# Designing a minibinder against NADP oxidoreductase from Coprobacter

Target: MEKFKVIILLAHPNIQDSQANKALIETIKEYPYVGIINLYDNPYDVEMQINMISDSKAVIFQFPLYWASAPSELKKWIDDVFTPISKTNIVKDKPLQIITTTASEYEAYRSGGRNKFTLDELLRPYEMLANHSGMKWCTPMAVYGINTPSVAINIEKGKKEYRNIIEQLIK

Starting binder: MLRVEILGSSASPDGTSTLTFADPDGREGEFSYQRDPSLPDPAEARRAQREAYEEFLEALAEFEAQ

Here is the predicted structure of the unmutated complex.
């Protein structure tokens, strides 16, 4: 029986309107053994998703960065799913990969930049989640600057990086 | 080979849950299963949910073959 190797939690409130997140999904959805769970505007079955996570090798959180964090439905999903699995080893040693996008350019997210803090600093709560649950924290991937003139170039680079990530995770 | 997006689920008052999913070309399918929240033993409930999930994987394999 074939099983998903990679589970992507996609938290975008309006994926159809997304330039970057939609393109990222489109470039990787043809890979075998990748399951994509769309978290917005759709109820979900927690027990079914725990089974999907249990069989998988890796978990991806994909979202636009809104107000220094993921959109609200990802937090709700984390609360619903990690509460029951916190007493188990279901996610132990599994990679947790963040795929995110930012409106501002890379230089805004650094010491001396307009936004002051690096992406890594903003993603600490997810790194803490990985540590606490025994997951393996992967270097986050970001497409920066989606509200800049460089958006098309940045998306193409991100698509290539995302394909490489998926290819490594499904091995 | 499994390549699907889970679009969501719905539940009816009779305890039936329905998962909706799509392939990369946008072709949609459904899978229905019985939720039984009244099972008294947590281990029995977990086994029933595992069985439903395995039936879902079989349904996905049949969907891909079409």
């Amino acid at each position: 029986m074939e099983k998903f190797k990679v589970i992507i939690l996609l938290a975008h409130p309006n994926i159809q309107d997304s330039q970057a997140n939609k393109a990222l999904i489109e470039t990787i959805k043809e890979y075998p053994y990748v399951g994509i769970i769309n978290l917005y505007d759709n109820p979900y079955d927690v027990e079914m998703q725990i089974n999907m996570i249990s069989d998988s090798k890796a978990v991806i959180f994909q979202f636009p960065l809104y107000w220094a964090s993921a959109p609200s439905e990802l937090k709700k999903w984390i609360d619903d799913v990690f509460t029951p699995i916190s007493k188990t080893n279901i996610v132990k040693d599994k990679p947790l990969q963040i795929i995110t996008t930012t409106a501002s350019e890379y230089e805004a997210y650094r010491s001396g930049g307009r936004n002051k803090f690096t992406l890594d600093e903003l993603l600490r709560p997810y790194e803490m989640l990985a540590n606490h649950s025994g997951m393996k924290w992967c270097t986050p991937m970001a497409v920066y600057g989606i509200n800049t003139p460089s958006v098309a170039i940045n998306i193409e680079k991100g698509k290539k990086e995302y394909r490489n990530i998926i290819e490594q995770l499904i091995k | 080979m499994l390549r699907v997006e889970i679009l969501g689920s719905s539940a009816s008052p009779d305890g039936t849950s329905t998962l909706t999913f799509a392939d990369p070309d946008g072709r949609e399918g459904e899978f229905s299963y019985q939720r039984d929240p009244s099972l008294p033993d947590p281990a029995e409930a977990r086994r029933a949910q595992r069985e439903a999930y395995e039936e879902f994987l079989e349904a996905l394999a049949e969907f891909e073959a079409q």

All structures and binding effects described here are computed predictions, not measurements.

## Trial 1

Problem: How do the binder mutations Ile6→Ala, Glu54→Pro and Leu60→Ile affect the starting design?

Solution: They are predicted to impair binding greatly, leaving no reliable pose. Alanine offers less surface to target Ile37, and proline may distort the helix that touches target Met1 and Phe4. The starting design remains the best design so far.

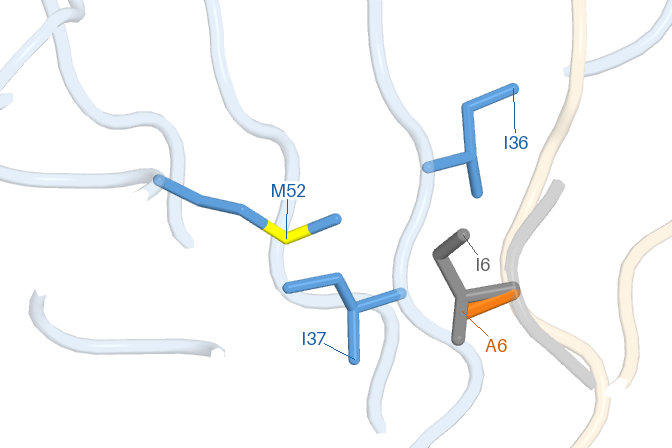
Ile6→Ala overlaid on the earlier pose near target Ile36 and Ile37, with the old side chain gray, the new one orange and target residues blue. Here and below, any dashes link polar atoms that lie close in one sampled model; the description keeps to bonds found in a majority of the models.

## Trial 2

Problem: What follows from Ile6→Gln with Leu19→Thr in the binder's strands?

Solution: Predicted binding is severely impaired, and placement becomes uncertain. Both mutations put polar groups where hydrocarbon met target Ile37 and Met48, probably weakening hydrophobic packing.

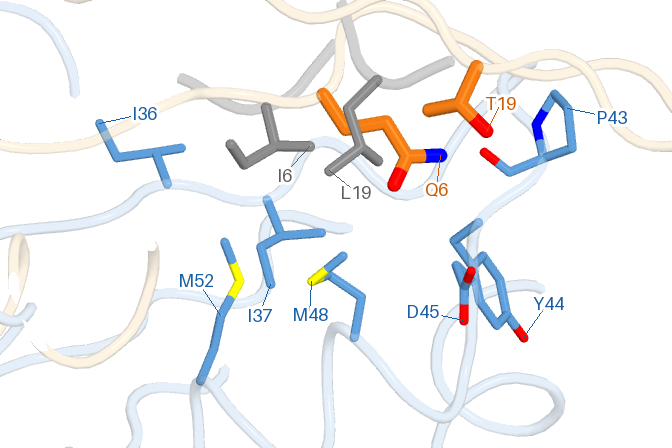
Ile6→Gln and Leu19→Thr overlaid on the earlier pose near target Ile37 and Met48.

## Trial 3

Problem: How does the binder fare with Ser9→Leu, Phe56→Gln and Leu57→His?

Solution: The model predicts greatly impaired binding, with no dependable pose. Ser9 hydrogen-bonded to target Pro43, while Phe56 and Leu57 covered target Met52 and Met1. Polar replacements probably suit those methionines poorly.

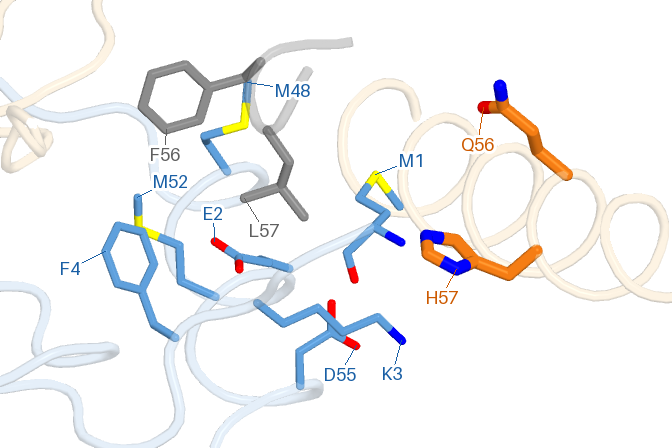
Leu57→His and Phe56→Gln overlaid on the earlier pose near target Met1 and Met52.

## Trial 4

Problem: What do Arg3→Gln, Glu5→Asp and Glu54→Arg do together?

Solution: They are expected to impair binding sharply, and docking becomes unreliable. Arg3 lay against target Glu30 through Pro32, Glu5 hydrogen-bonded to target Asn38, and Glu54 touched target Met1. Shorter side chains at 3 and 5 may fall out of reach.

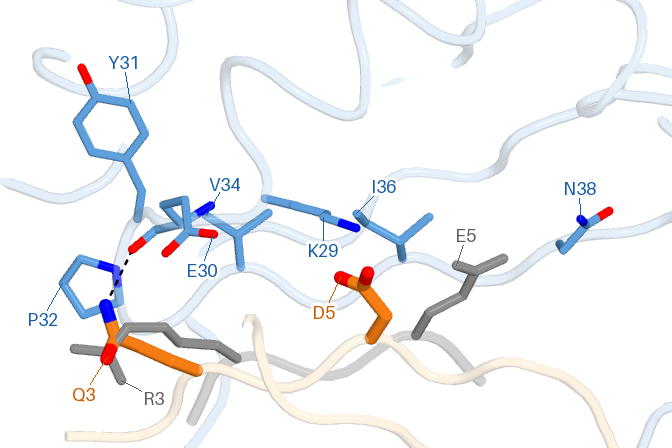
Arg3→Gln and Glu5→Asp near target Glu30, Pro32 and Asn38.

## Trial 5

Problem: What is the effect of Ile6→Val with Tyr33→Ile?

Solution: The pair is predicted to impair binding, and the pose is uncertain. Valine offers target Ile37 one carbon fewer, while isoleucine lacks the hydroxyl through which binder Tyr33 bonded to target Asp45. Either could matter.

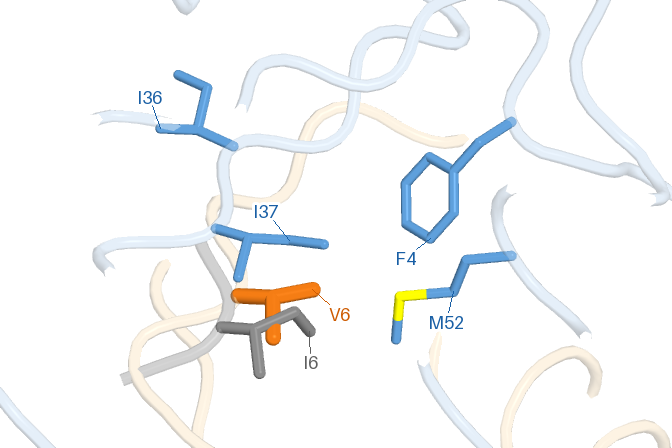
Ile6→Val near target Ile36 and Ile37.

## Trial 6

Problem: How do Leu2→Ile, Phe56→Trp and Glu58→Arg change matters?

Solution: Computed binding is heavily impaired, without a trustworthy pose. Isoleucine branches closer to the backbone than Leu2, which rested on target Glu2 through Phe4, and tryptophan may crowd target Met52. Glu58 only grazed the target.

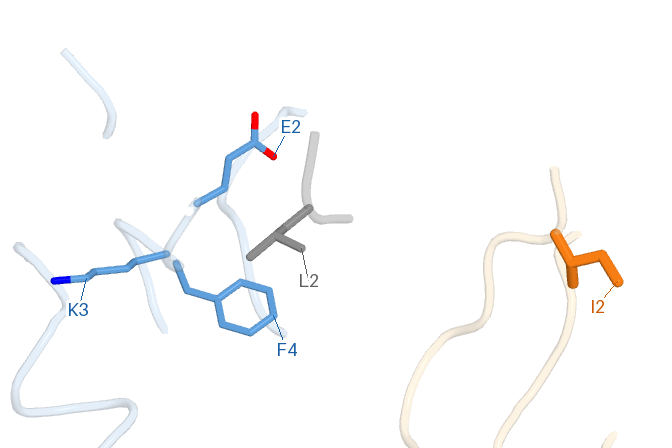
Leu2→Ile overlaid on the earlier pose near target Glu2, Lys3 and Phe4.

## Trial 7

Problem: What happens with Gly8→Ile and Ser9→Asn in the binder's first strand?

Solution: Predicted binding is essentially unchanged. Ile8 makes no lasting contact. Asn9 trades serine's bonds to target Pro43 for contact with target Tyr44 and hydrogen bonds to target Asp45 and Gln49, apparently an even exchange. Neither mutation is kept.

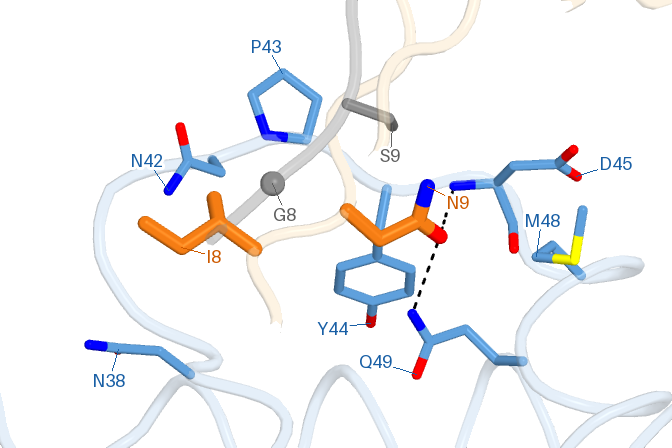
Ser9→Asn and Gly8→Ile near target Pro43, Tyr44, Asp45 and Gln49.

## Trial 8

Problem: What comes of Leu2→Pro and Pro24→Glu in the binder's loops?

Solution: A large impairment of binding is predicted, with no settled pose. Proline lacks an amide hydrogen and may disturb backbone pairing with target Tyr33. Glu24 could also repel target Glu30, which Pro24 touched.

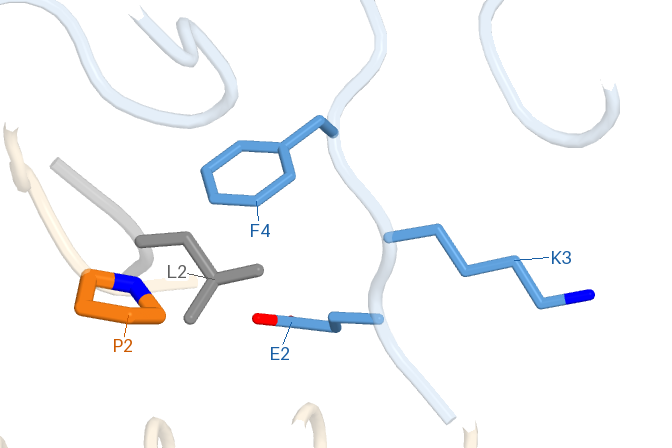
Leu2→Pro near target Glu2, Lys3 and Phe4.

## Trial 9

Problem: How does the combination Pro24→Asp, Arg50→His and Phe56→Leu perform?

Solution: It is predicted to impair binding severely, leaving placement in doubt. Asp24 adds negative charge near target Glu30, histidine probably cannot sustain Arg50's salt bridge to target Asp55, and leucine offers target Met52 less surface.

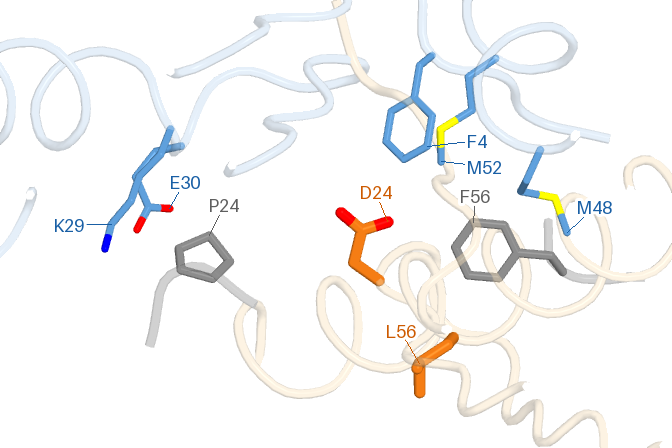
Pro24→Asp and Phe56→Leu overlaid on the earlier pose near target Glu30 and Met52.

## Trial 10

Problem: What results from Ile6→Pro with Tyr53→Glu?

Solution: Modelled binding is greatly impaired, and no convincing pose emerges. Proline probably disrupts strand pairing with target Ile36 and Asn38. Tyr53 covered target Met48, Asn51 and Met52 and hydrogen-bonded to target Asp55, which glutamate would likely repel.

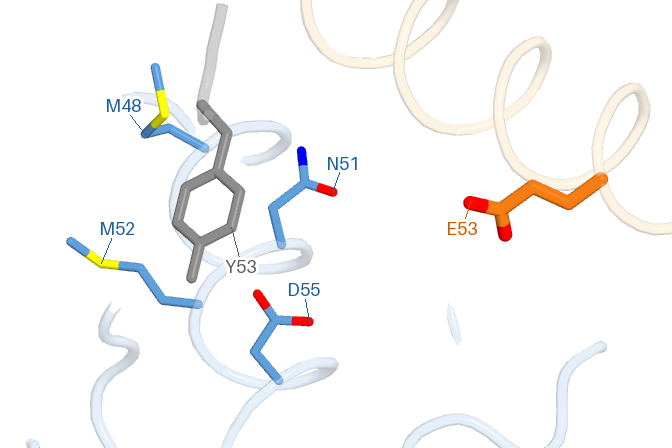
Tyr53→Glu overlaid on the earlier pose near target Met48, Met52 and Asp55.

## Trial 11

Problem: What do Ser9→Ala, Pro40→Thr and Gln49→Asp do to the design?

Solution: Together they are predicted to improve binding. Ala9 loses serine's side-chain bond to target Pro43 but keeps the backbone bond and settles against target Tyr44 and Asp45. Binder Leu2 gains a backbone bond to target Val34.

These gains may outweigh placing Asp49 beside the like-charged target Glu47. Position 40 makes no lasting contact before or after. No mutation can be credited alone, and all three enter the best design so far.

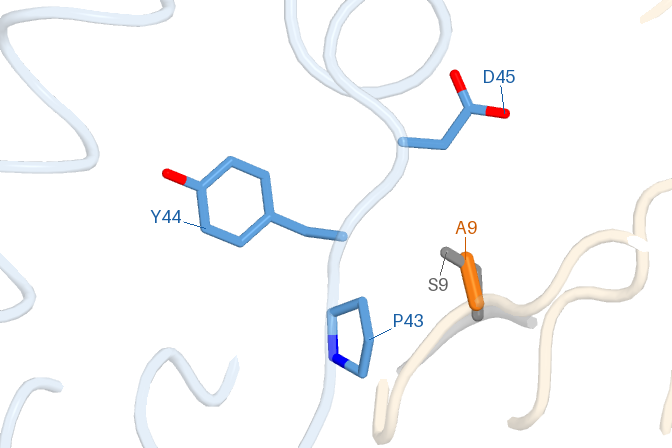
Ser9→Ala near target Pro43, Tyr44 and Asp45.

## Trial 12

Problem: How does this design respond to Arg3→Phe and Ile6→Phe?

Solution: Binding is predicted to be strongly impaired, with no reliable pose. Phenylalanine cannot form the salt bridge Arg3 now makes with target Glu30, and a ring at 6 may crowd target Ile37 and Met52.

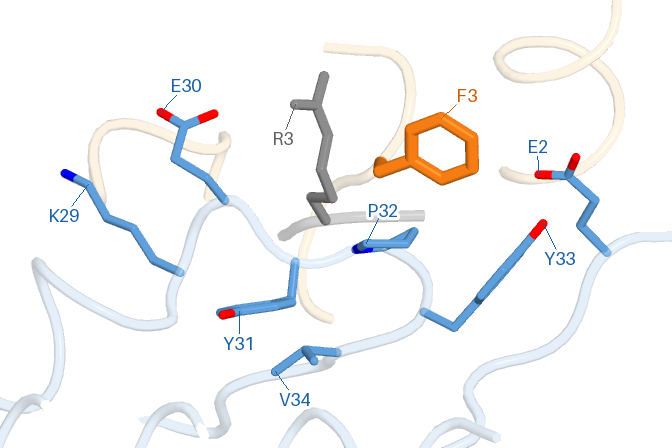
Arg3→Phe overlaid on the earlier pose near target Glu30, Tyr31 and Pro32.

## Trial 13

Problem: What is the effect of Leu2→Val with Leu57→Phe?

Solution: These mutations greatly impair predicted binding. Val2 still touches target Phe4 but loses target Glu2, Lys3 and the backbone bond to Val34. Phe57 adds contact with target Lys3, apparently without compensating.

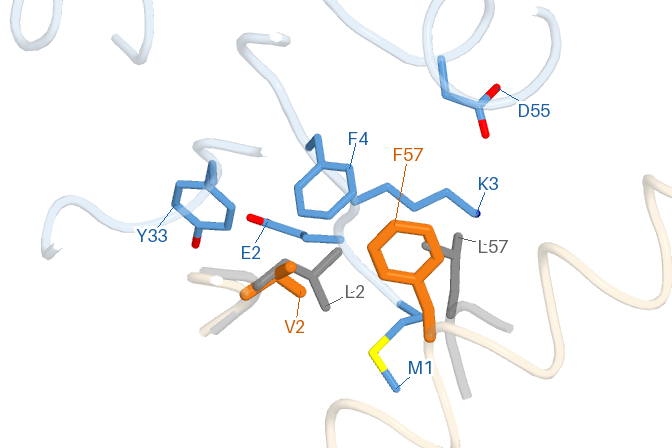
Leu2→Val and Leu57→Phe near target Met1, Glu2, Lys3 and Phe4.

## Trial 14

Problem: What follows from Glu5→Gln, Leu7→Gly and Glu54→Asp?

Solution: Computed binding stays about level. Gln5 keeps contact with target Ile36 but loses the hydrogen bond to Asn38, Gly7 brushes target Asp41, and Asp54 still meets target Met1. Binder Tyr53 also releases target Asp55, so neither hydrogen bond seems indispensable. None of the mutations is kept.

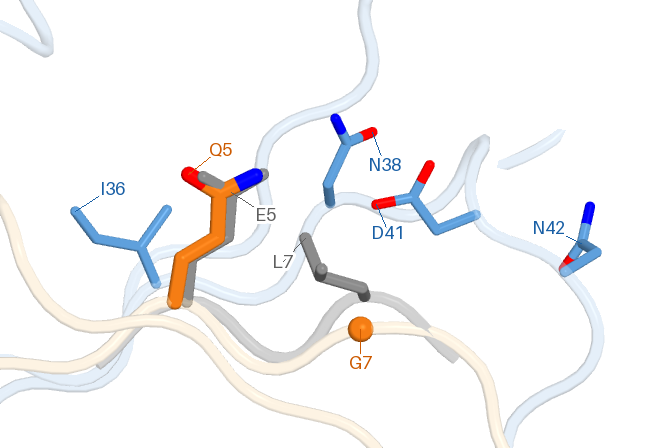
Glu5→Gln and Leu7→Gly near target Ile36, Asn38 and Asp41.

## Trial 15

Problem: How do Tyr53→Gln and Leu57→Phe fare in the binder's helix?

Solution: They are expected to impair binding severely, and the pose becomes doubtful. Glutamine can hydrogen-bond but lacks the ring that covered target Met48 and Met52. Phe57 may also fit target Met1 and Phe4 less well than leucine.

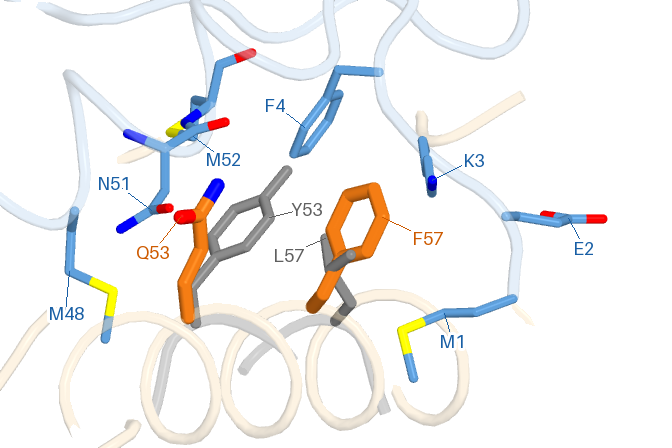
Tyr53→Gln and Leu57→Phe overlaid on the earlier pose near target Phe4, Met48 and Met52.

## Trial 16

Problem: What happens with Arg3→His, Pro24→Asn and Glu54→Val?

Solution: Predicted binding is greatly impaired. His3 only skims the target loop where arginine packed and formed a salt bridge with Glu30, a plausible cause. Asn24 still hydrogen-bonds to target Lys29, and Val54 still touches target Met1.

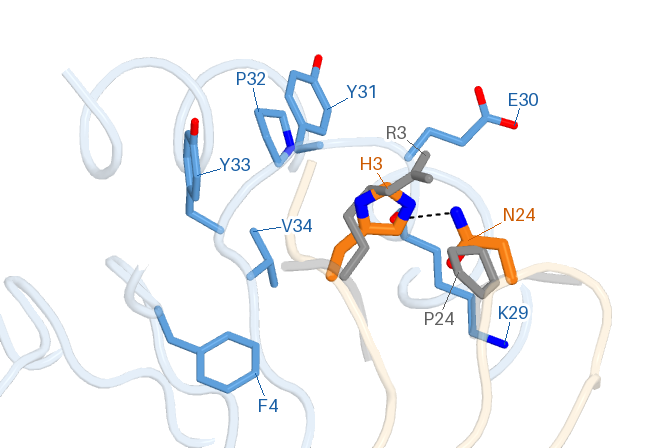
Arg3→His and Pro24→Asn near target Lys29, Glu30 and Pro32.

## Trial 17

Problem: What do Leu2→Arg and Ala45→Lys do together?

Solution: They are predicted to improve binding greatly. Arg2 hardly touches the target, but binder Met1 takes over leucine's place against target Glu2, Lys3 and Phe4. Binder Arg3 moves onto target Lys29, Val34 and Ile36 and hydrogen-bonds to the backbone of Ile25.

The benefit may come from this rearranged N-terminus. Position 45 has no lasting contact before or after, though its contribution is not isolated. Both mutations join the best design so far.

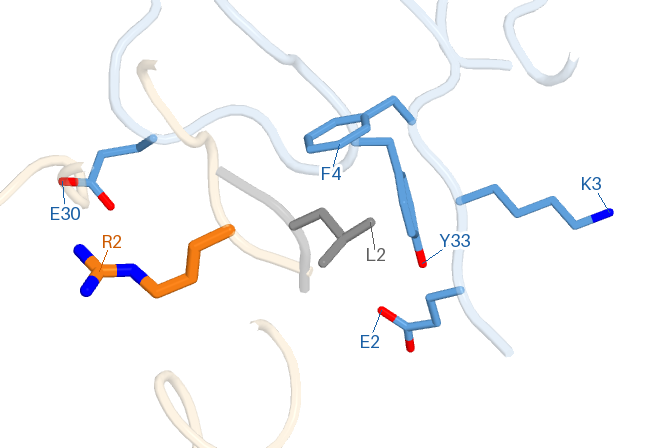
Leu2→Arg near target Glu2, Phe4 and Glu30.

## Trial 18

Problem: What results from Arg2→Leu with Arg3→His?

Solution: The model predicts sharply impaired binding. Leu2 reclaims target Glu2 through Phe4 from binder Met1, while His3 rests on target Glu30, without arginine's bond to target Ile25. The earlier arrangement largely returns although binder Lys45 remains, suggesting that positions 2 and 3 govern it.

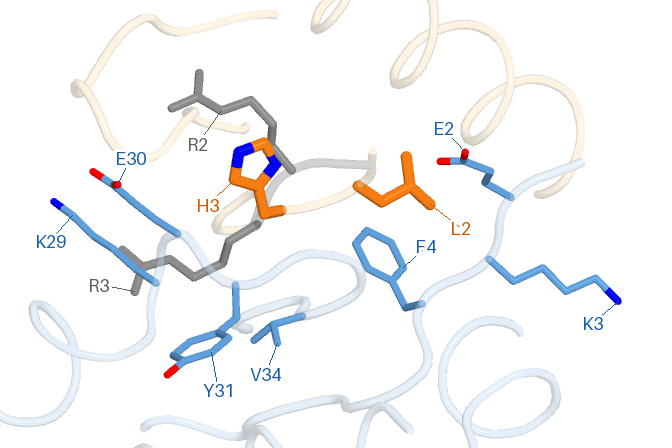
Arg3→His and Arg2→Leu near target Phe4, Lys29 and Glu30.

## Trial 19

Problem: How do Arg2→Leu, Arg3→His and Leu19→Thr perform together?

Solution: They too are predicted to impair binding greatly. Leu2 again displaces binder Met1, His3 touches only target Pro32, and Thr19 loses leucine's contact with target Met48. The first two mutations already fared poorly together, so threonine's share is unclear.

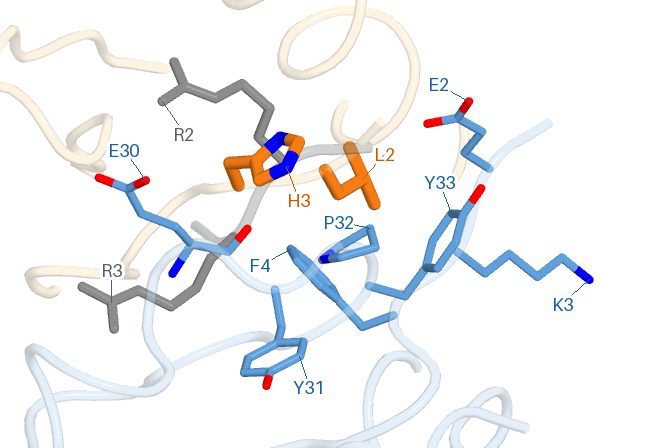
Arg3→His and Arg2→Leu near target Phe4, Glu30 and Pro32.

## The final design

The best design overall comes from trial 17 and carries Leu2→Arg, Ser9→Ala, Pro40→Thr, Ala45→Lys and Gln49→Asp. It has a confidently modelled interface and is predicted to bind far better than the starting design.

Final binder: MRRVEILGASASPDGTSTLTFADPDGREGEFSYQRDPSLTDPAEKRRADREAYEEFLEALAEFEAQ

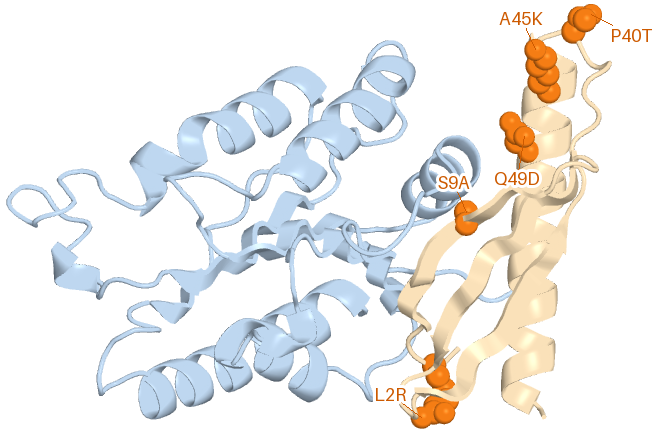
The final complex, with the target pale blue, the binder pale orange and side chains that differ from the start as orange spheres.

## What this target wants

The predictions favor a binder strand whose Val4 and Ile6 pair with the backbone of target Val34, Ile36 and Asn38. Ahead of it, they favor Arg2 and Arg3, with Met1 against target Phe4 and the long Arg3 side chain reaching target Ile25. At binder position 9, alanine fits and asparagine appears tolerated.

Target Met48 and Met52 appear to want hydrophobic cover from binder Ile6, Leu19, Tyr33, Tyr53 and Phe56, while binder Leu57 and Leu60 cover target Phe4. Binder Arg35 and Arg50 supply positive charges for target Asp45 and Asp55.

Mutations always came in groups, so individual lessons remain inferences. The predictions argue against replacing binder Arg3, Ile6, Tyr53, Phe56 or Leu57, putting proline in the pairing strand or helix, and adding acidic side chains opposite target Glu30 or Asp55.